# Shaping a minibinder to a bacterial DUF3124 protein

One valine on a β-strand of a bacterial DUF3124 domain-containing protein lies at the heart of this binding site, offering its backbone for hydrogen bonding and its side chain for hydrophobic contact. The binder is a 67-residue miniprotein. All structures and binding effects described here are computed rather than measured, and they may be mistaken.

Target sequence: MNTGQIRTIPWALFFFIGFLYLASCQKILGTFTPVYYNIANNTNNQLSVFYAYNPHDGGQPYDSILTIEAGQKRTLVVQLFSYHYAENPESEDTLRLITQLLVFDSDSVVSQKNFRLTKYWKFSEYATKSELGLNIKSHDF

Starting binder sequence: MSEIYTLPGGVVFHFRYENGKLIATIKNPKGQEIHIIVESPDPDDELIEIIERIAEDILEEEEEEEE

Predicted complex (target, then binder):
Amino acid sequence: MNTGQIRTIPWALFFFIGFLYLASCQKILGTFTPVYYNIANNTNNQLSVFYAYNPHDGGQPYDSILTIEAGQKRTLVVQLFSYHYAENPESEDTLRLITQLLVFDSDSVVSQKNFRLTKYWKFSEYATKSELGLNIKSHDF
Amino acid sequence: MSEIYTLPGGVVFHFRYENGKLIATIKNPKGQEIHIIVESPDPDDELIEIIERIAEDILEEEEEEEE
Repeated sequence: MNTGQIRTIPWALFFFIGFLYLASCQKILGTFTPVYYNIANNTNNQLSVFYAYNPHDGGQPYDSILTIEAGQKRTLVVQLFSYHYAENPESEDTLRLITQLLVFDSDSVVSQKNFRLTKYWKFSEYATKSELGLNIKSHDF
Repeated sequence: MSEIYTLPGGVVFHFRYENGKLIATIKNPKGQEIHIIVESPDPDDELIEIIERIAEDILEEEEEEEE
């Protein structure tokens, strides 16, 4: 019982096995899903990022400054939801969590680009986390 | 009310409450603060374990950039 049609479909098996591994990594107990707010410095210079956020109504705004070396990516803040879902938490035109965001180059020149616009942040889903990524380029100054 | 936890490698984090939200602050060895904003108001062992994984993930990234 030999068939000449069974010679080259390793892809389907490979893909199926990979899918099973991804599915089994998902915790069924409903663990929290962290959303990382990351900024990537795609310039040739060090950047300084001032940001502020208000975690909830009635809270005091928090502010901080973060240094990002050329070619590096840094995390500003992580929002950890009490239920597991992979939806983008930013549904409006402007970021809800981050209330101020200023980016300075190595000469303290502030970018005129409004980095709080949600359209500049790319949402990516991974097995154990999600990411909202901002990519800063030299022409943003 | 705040609690302080120390991880291996000199990482310190502490929790505080602000209007029903728990905020964890991670301080890396370079002195930079990174905040984790938690939607759940009550810490438990599962939440702390998740925050520790997040802290380790962030520290791992910085070590790769440093060298």

In the starting complex, the binder's fourth strand and the loop after it pair with the target backbone at Val78 and Leu80. The binder's helix lies alongside, covering target Phe32, Pro34 and Tyr36 and reaching toward Gln72. Each mutant is made from the best design so far and compared with it.

## 1. Mutant N19G

In terms of predicted binding, N19G is an improvement over the starting design. Binder Asn19, in a loop, hydrogen-bonds to the backbone of target Asp57, whereas glycine only grazes His56 and Asp57. The contacts do not explain the gain, although glycine can adopt backbone angles that may ease the turn. N19G is carried forward.

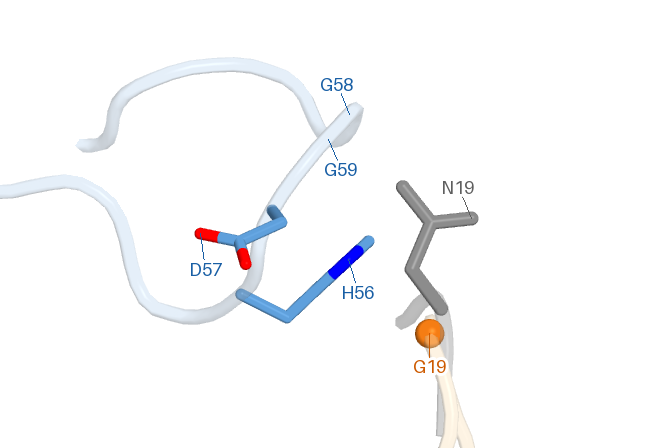
N19G near target His56, Asp57, Gly58 and Gly59, with the old side chain in gray, the new one in orange and target residues in blue. Here and below, any dashes link polar atoms that lie close in one sampled model; the text counts only contacts that most of the models share.

## 2. Mutant K30L/E39D/E65Q

Relative to the best design so far, K30L/E39D/E65Q is predicted to make the interaction with the target stronger. Binder Lys30 holds a positive charge in a loop near target Arg74, and leucine removes that likely repulsion while hardly touching the arginine. At loop position 39, aspartate keeps the backbone pairing with target Leu80 and gains a backbone hydrogen bond to Ser82, but gives up glutamate's contacts with Gln79 and Phe81.

On the helix, Gln65 retains glutamate's hydrogen bonds to target Gln72 and Lys73 and also rests against Lys73. Charge relief and closer packing are both plausible causes, but their shares cannot be separated. All three replacements are kept.

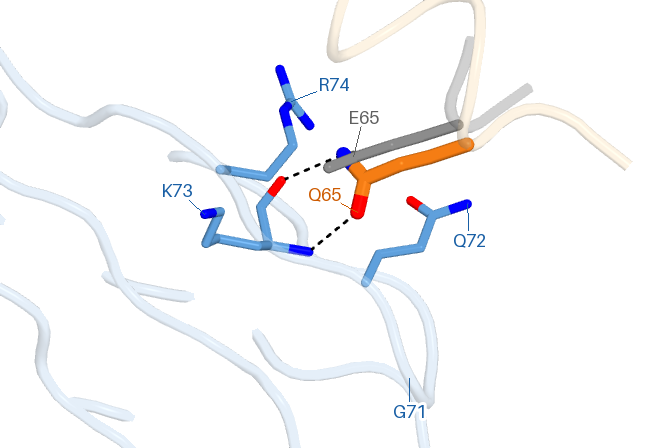
E65Q beside target Gly71, Gln72, Lys73 and Arg74.

## 3. Mutant D39N/E66D

According to the structural model, D39N/E66D leaves binding unaffected. Binder Asn39 preserves the pairing with target Leu80 and trades the Ser82 bond for a side-chain bond to the Leu80 backbone and contact with Phe81. Near the helix end, Glu66 only brushes target Gln72, while Asp66 forms a salt bridge with Arg74. Exposed polar contacts compete with water, which may be why these add little. Neither replacement is kept.

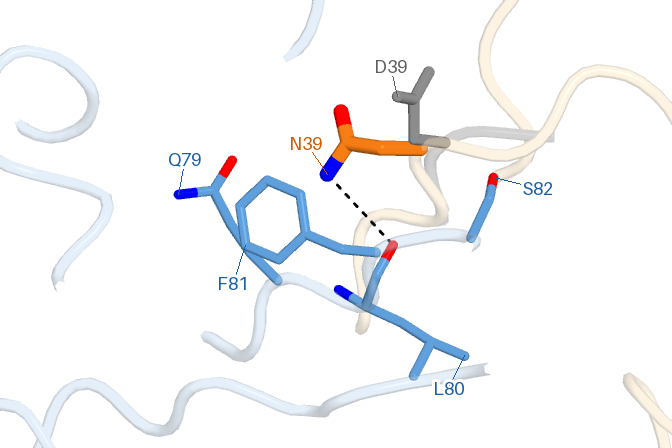
D39N alongside target Gln79, Leu80, Phe81 and Ser82.

## 4. Mutant I54V

In predicted binding, I54V is neither a gain nor a loss. Ile54, on the binder's helix, nestles among target Pro34, Val78 and Leu80. Valine, one carbon smaller, loses Leu80 but touches Tyr36. Elsewhere, binder Glu18 and Glu33 gain hydrogen bonds to target His56 and Tyr62, respectively, while binder Lys21 leaves target Pro55. The hydrophobic patch seems to accept either branched side chain, and Ile54 stays.

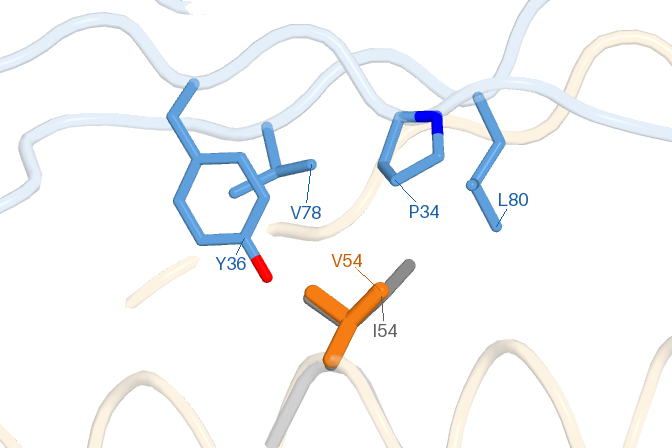
I54V among target Pro34, Tyr36, Val78 and Leu80.

## 5. Mutant L47V

L47V is expected to make the interaction neither stronger nor weaker. Leu47 lies early in the binder's helix, against the ring of target Phe32, and valine reaches the same ring. The extra bulk of leucine apparently contributes little, and the design is unchanged.

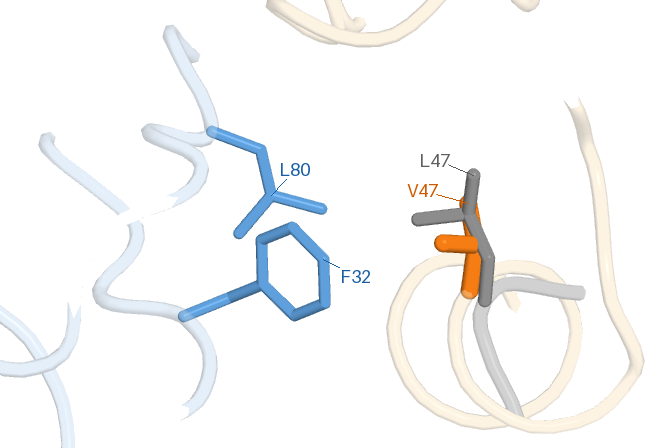
L47V near target Phe32 and Leu80.

## 6. Mutant L30F/I37V/L47I

According to the model, L30F/I37V/L47I decreases binding. Two replacements scarcely alter the contacts: binder Phe30, like leucine, only skims target Arg74, and Ile47 still meets target Phe32.

The clearer change is on the binder's pairing strand, where Ile37 lies against target Tyr53, Pro55, Val77 and Leu97. Valine keeps the backbone bonds to Val78 and Leu80 but no longer reaches Val77 or Leu97. An underfilled pocket is a reasonable explanation, though three simultaneous replacements cannot establish it. The mutant is set aside.

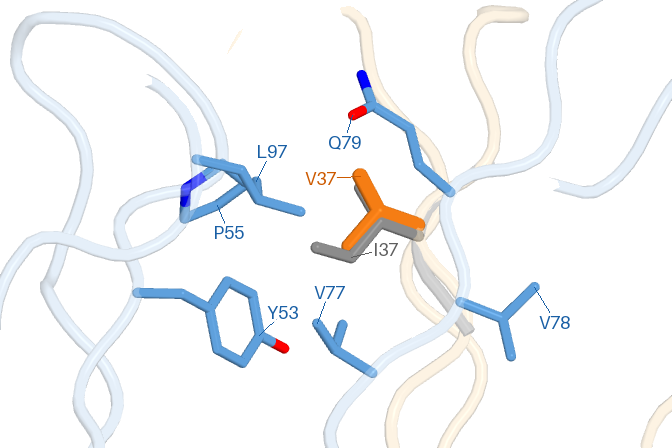
I37V with target Tyr53, Pro55, Val77, Val78, Gln79 and Leu97.

## 7. Mutant L47A

For predicted binding, L47A is level with the best design so far. Alanine is too short to stay in contact with target Phe32, and the salt bridge to target Arg74 passes from binder Glu62 to Glu66. Position 47 appears dispensable for binding, perhaps because binder Ile50 also covers Phe32. Leu47 remains.

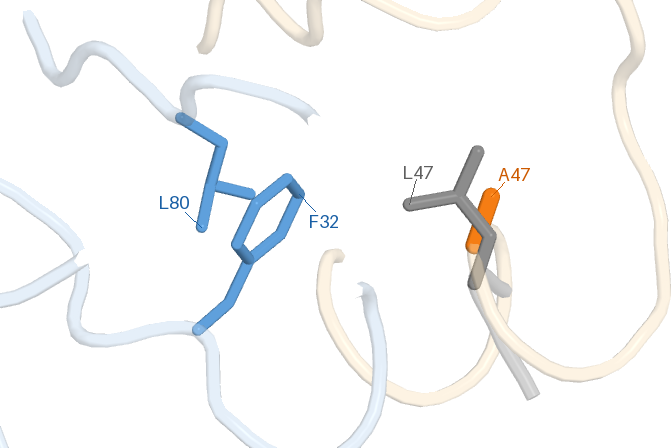
L47A near target Phe32 and Leu80.

## 8. Mutant F15I/E62L

F15I/E62L is predicted to strengthen the interaction. Position 15, on the binder's second strand, has no lasting target contact as either residue, so any effect there is probably indirect. On the helix, Glu62 forms a salt bridge with target Arg74, whereas Leu62 lies against that side chain. The contact of binder Lys21 with target Pro55 and the bond from binder Asp39 to target Ser82 are absent in the mutant.

Arginine has a hydrocarbon stem beneath its charged tip, and covering it may be worth more than an exposed ion pair. Neither replacement is tested alone, however, and both are carried forward.

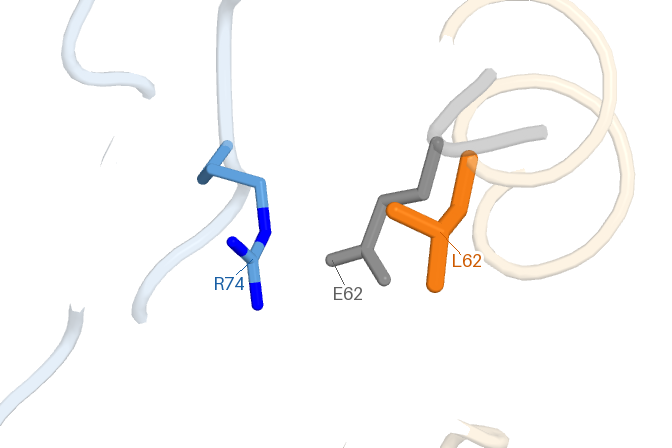
E62L beside target Arg74.

## 9. Mutant Q32K/E66L

The model has Q32K/E66L decreasing binding sharply. Gln32, on the binder's fourth strand, hydrogen-bonds to target Tyr51 and the Thr75 backbone and leans on target Leu66. Lysine loses these contacts and brings a positive charge close to target Arg74. At binder position 66, leucine merely grazes target Gln72, where glutamate has no persistent partner. Position 32 is the likelier cause, but the pair alone cannot prove it. Both replacements are dropped.

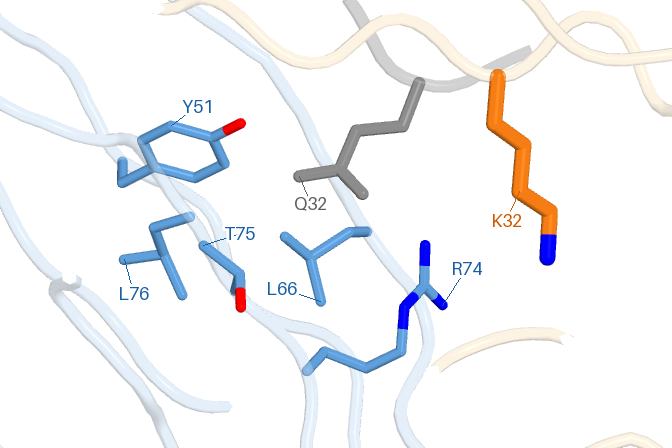
Q32K among target Tyr51, Leu66, Arg74, Thr75 and Leu76.

## 10. Mutant N28D/I54V

In computed binding, N28D/I54V is neither a step forward nor a step back. Asn28, on the binder's third strand, makes no regular target contact, while aspartate forms a salt bridge with target Arg74. Binder Val54 keeps target Pro34, Tyr36 and Val78 but loses Leu80. Since I54V alone is neutral on an earlier design, the added ion pair probably offers little. Neither is adopted.

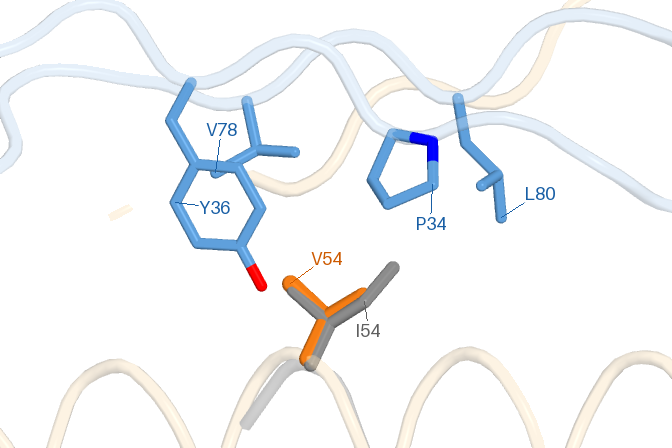
I54V, from the double mutant, with target Pro34, Tyr36, Val78 and Leu80.

## 11. Mutant N28D/Q32K/I54V

Relative to the best design so far, N28D/Q32K/I54V is predicted to make the interaction weaker. Binder Asp28 and Val54 behave as in the preceding mutant, so the comparison points to Q32K. Here lysine keeps contact with target Leu66 and finds hydrogen bonds to Ser64 and the Ile65 backbone, but these evidently fail to replace glutamine's bonds to Tyr51 and Thr75.

The loss is milder than with Q32K/E66L, possibly because Asp28 offsets some of the charge of target Arg74. The mutant is not retained.

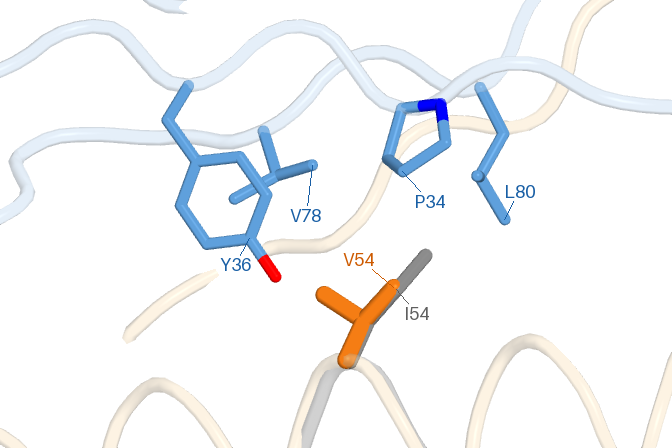
I54V, from the triple mutant, with target Pro34, Tyr36, Val78 and Leu80.

## 12. Mutant L47V/I54V

According to the model, L47V/I54V leaves binding about the same. Binder Val47 still touches target Phe32, Val54 again falls short of target Leu80, and binder Ser40 gains contact with Phe32. The helix face seems to tolerate both trims together, but without benefit, so the larger residues stay.

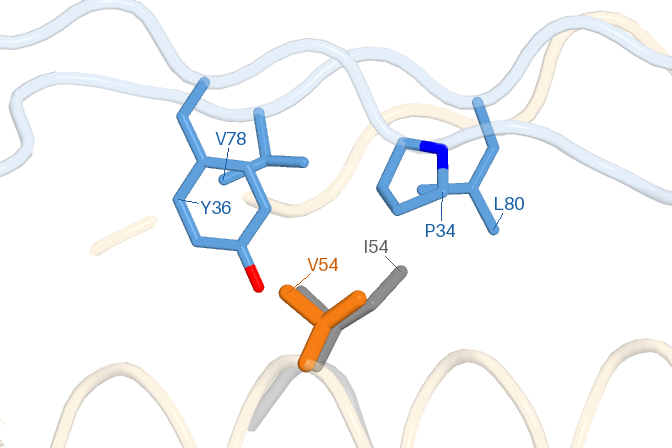
I54V beside target Pro34, Tyr36, Val78 and Leu80.

## 13. Mutant E33D/I37V/E60P

In predicted binding, E33D/I37V/E60P is a large step backward. On the pairing strand, binder Glu33 lies against target Tyr62, but the shorter aspartate only brushes Tyr51 and Ser64. Binder Val37 loses target Val77 again, despite an added backbone bond to Gln79. Position 60 has no steady target contact, but proline lacks the amide hydrogen that a helix needs and may distort it.

The whole binder shifts. Its Arg16 and Glu18 move onto target Tyr62, while Glu18, His35 and Gln65 lose their packing against target His56, Tyr62 and Gln72, respectively. No single replacement can be blamed, and none is kept.

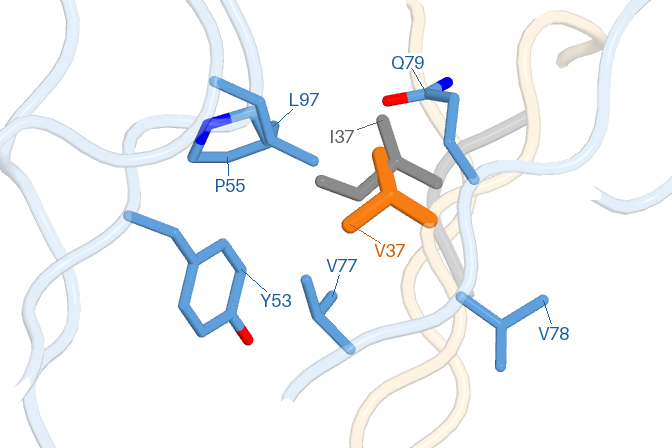
I37V among target Tyr53, Pro55, Val77, Val78, Gln79 and Leu97.

## 14. Mutant Q32K

Q32K alone is predicted to make the interaction much weaker. Binder Lys32 gives up glutamine's contacts with target Tyr51, Leu66 and Thr75 and sits near Arg74, showing that this replacement suffices for a large loss. Glutamine's neutral amide can both donate and accept hydrogen bonds, whereas lysine only donates. The bonds to Tyr51 and Thr75 vanish in every Lys32 mutant, which suggests they matter, and repulsion probably adds to the cost. Gln32 stays.

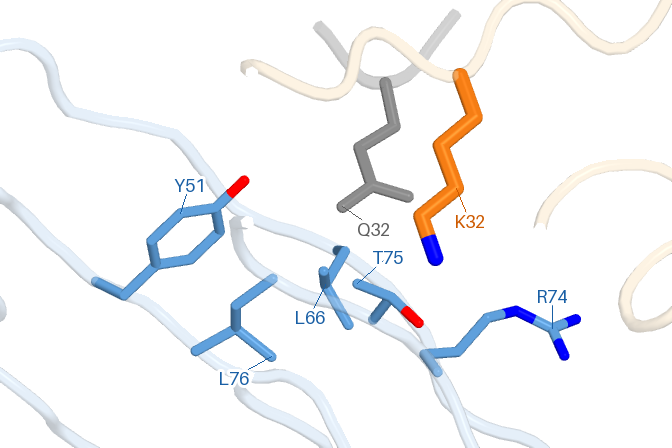
Q32K with target Tyr51, Leu66, Arg74, Thr75 and Leu76.

## 15. Mutant I54V

According to the model, I54V leaves binding unaffected on this updated design too. Binder Val54 holds target Pro34, Tyr36 and Val78 and loses only Leu80. Binder Val38 and Ile50 also cover that leucine, which may explain the tolerance. Ile54 is retained.

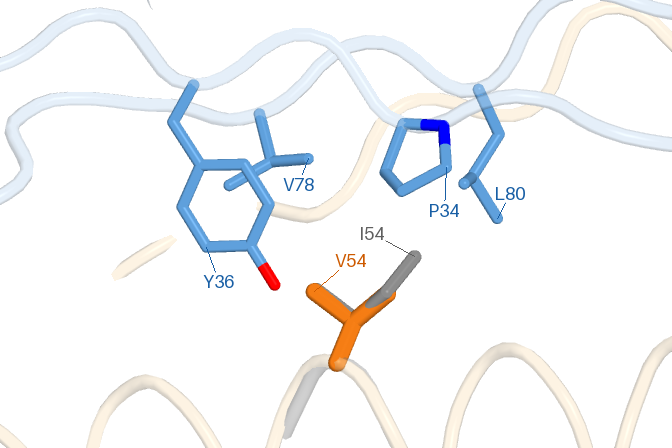
I54V facing target Pro34, Tyr36, Val78 and Leu80.

## 16. Mutant S40A/L47V

In terms of predicted binding, S40A/L47V is neither a gain nor a loss. In the binder's loop, Ser40 makes glancing contact with target Ser82, and alanine makes equally slight contact with Phe32. Binder Val47 meets target Phe32 as leucine does. Both positions appear peripheral, and neither replacement is kept.

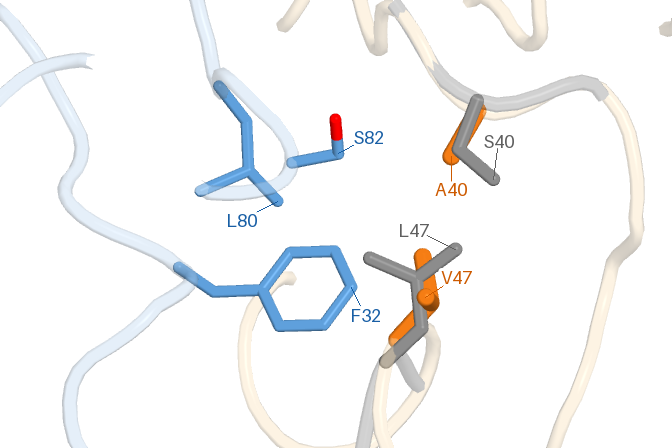
S40A/L47V near target Phe32, Leu80 and Ser82.

## What the target wants from a binder

The best design overall is mutant 8, which carries F15I/N19G/K30L/E39D/E62L/E65Q. It is predicted to bind far better than the starting design, and its interface is modelled with confidence.

Final binder sequence: MSEIYTLPGGVVFHIRYEGGKLIATIKNPLGQEIHIIVDSPDPDDELIEIIERIAEDILEELEEQEE

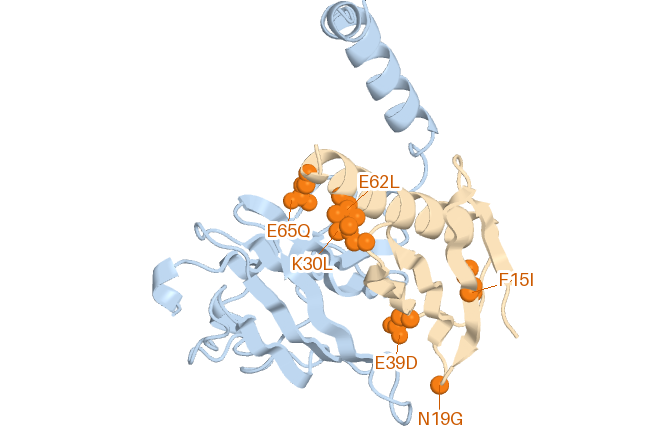
The whole final complex, with the target in pale blue, the binder in pale orange and side chains that differ from the start as orange spheres.

The predictions favor a strand that pairs with target Val78 and Leu80 through the backbone of binder positions 35, 37 and 39. Along it, Gln32 supplies a neutral amide for target Tyr51 and Thr75, and His35 meets Tyr53 and Tyr62. Isoleucine is the safer choice at binder position 37, where it reaches target Val77, although valine there is tested only in combination.

The helix should present hydrophobic side chains at positions 50, 54 and 58 to the target patch around Phe32, Pro34, Tyr36, Val78 and Leu80. Valine suffices at 54, and position 47 tolerates even alanine. Binder Asp57 adds polar links to target Tyr36 and Lys129, while Glu61 and Gln65 engage the region of Gln72 and Lys73. Away from the helix, the predictions prefer glycine to asparagine at binder loop position 19.

Near target Arg74, the favored designs carry leucine at binder positions 30 and 62, and added salt bridges bring no evident gain. The clearest thing to avoid is lysine in place of binder Gln32. On less direct evidence, the predictions also argue against other positive charge beside Arg74, shortened side chains at binder positions 33 and 37, and proline within the helix.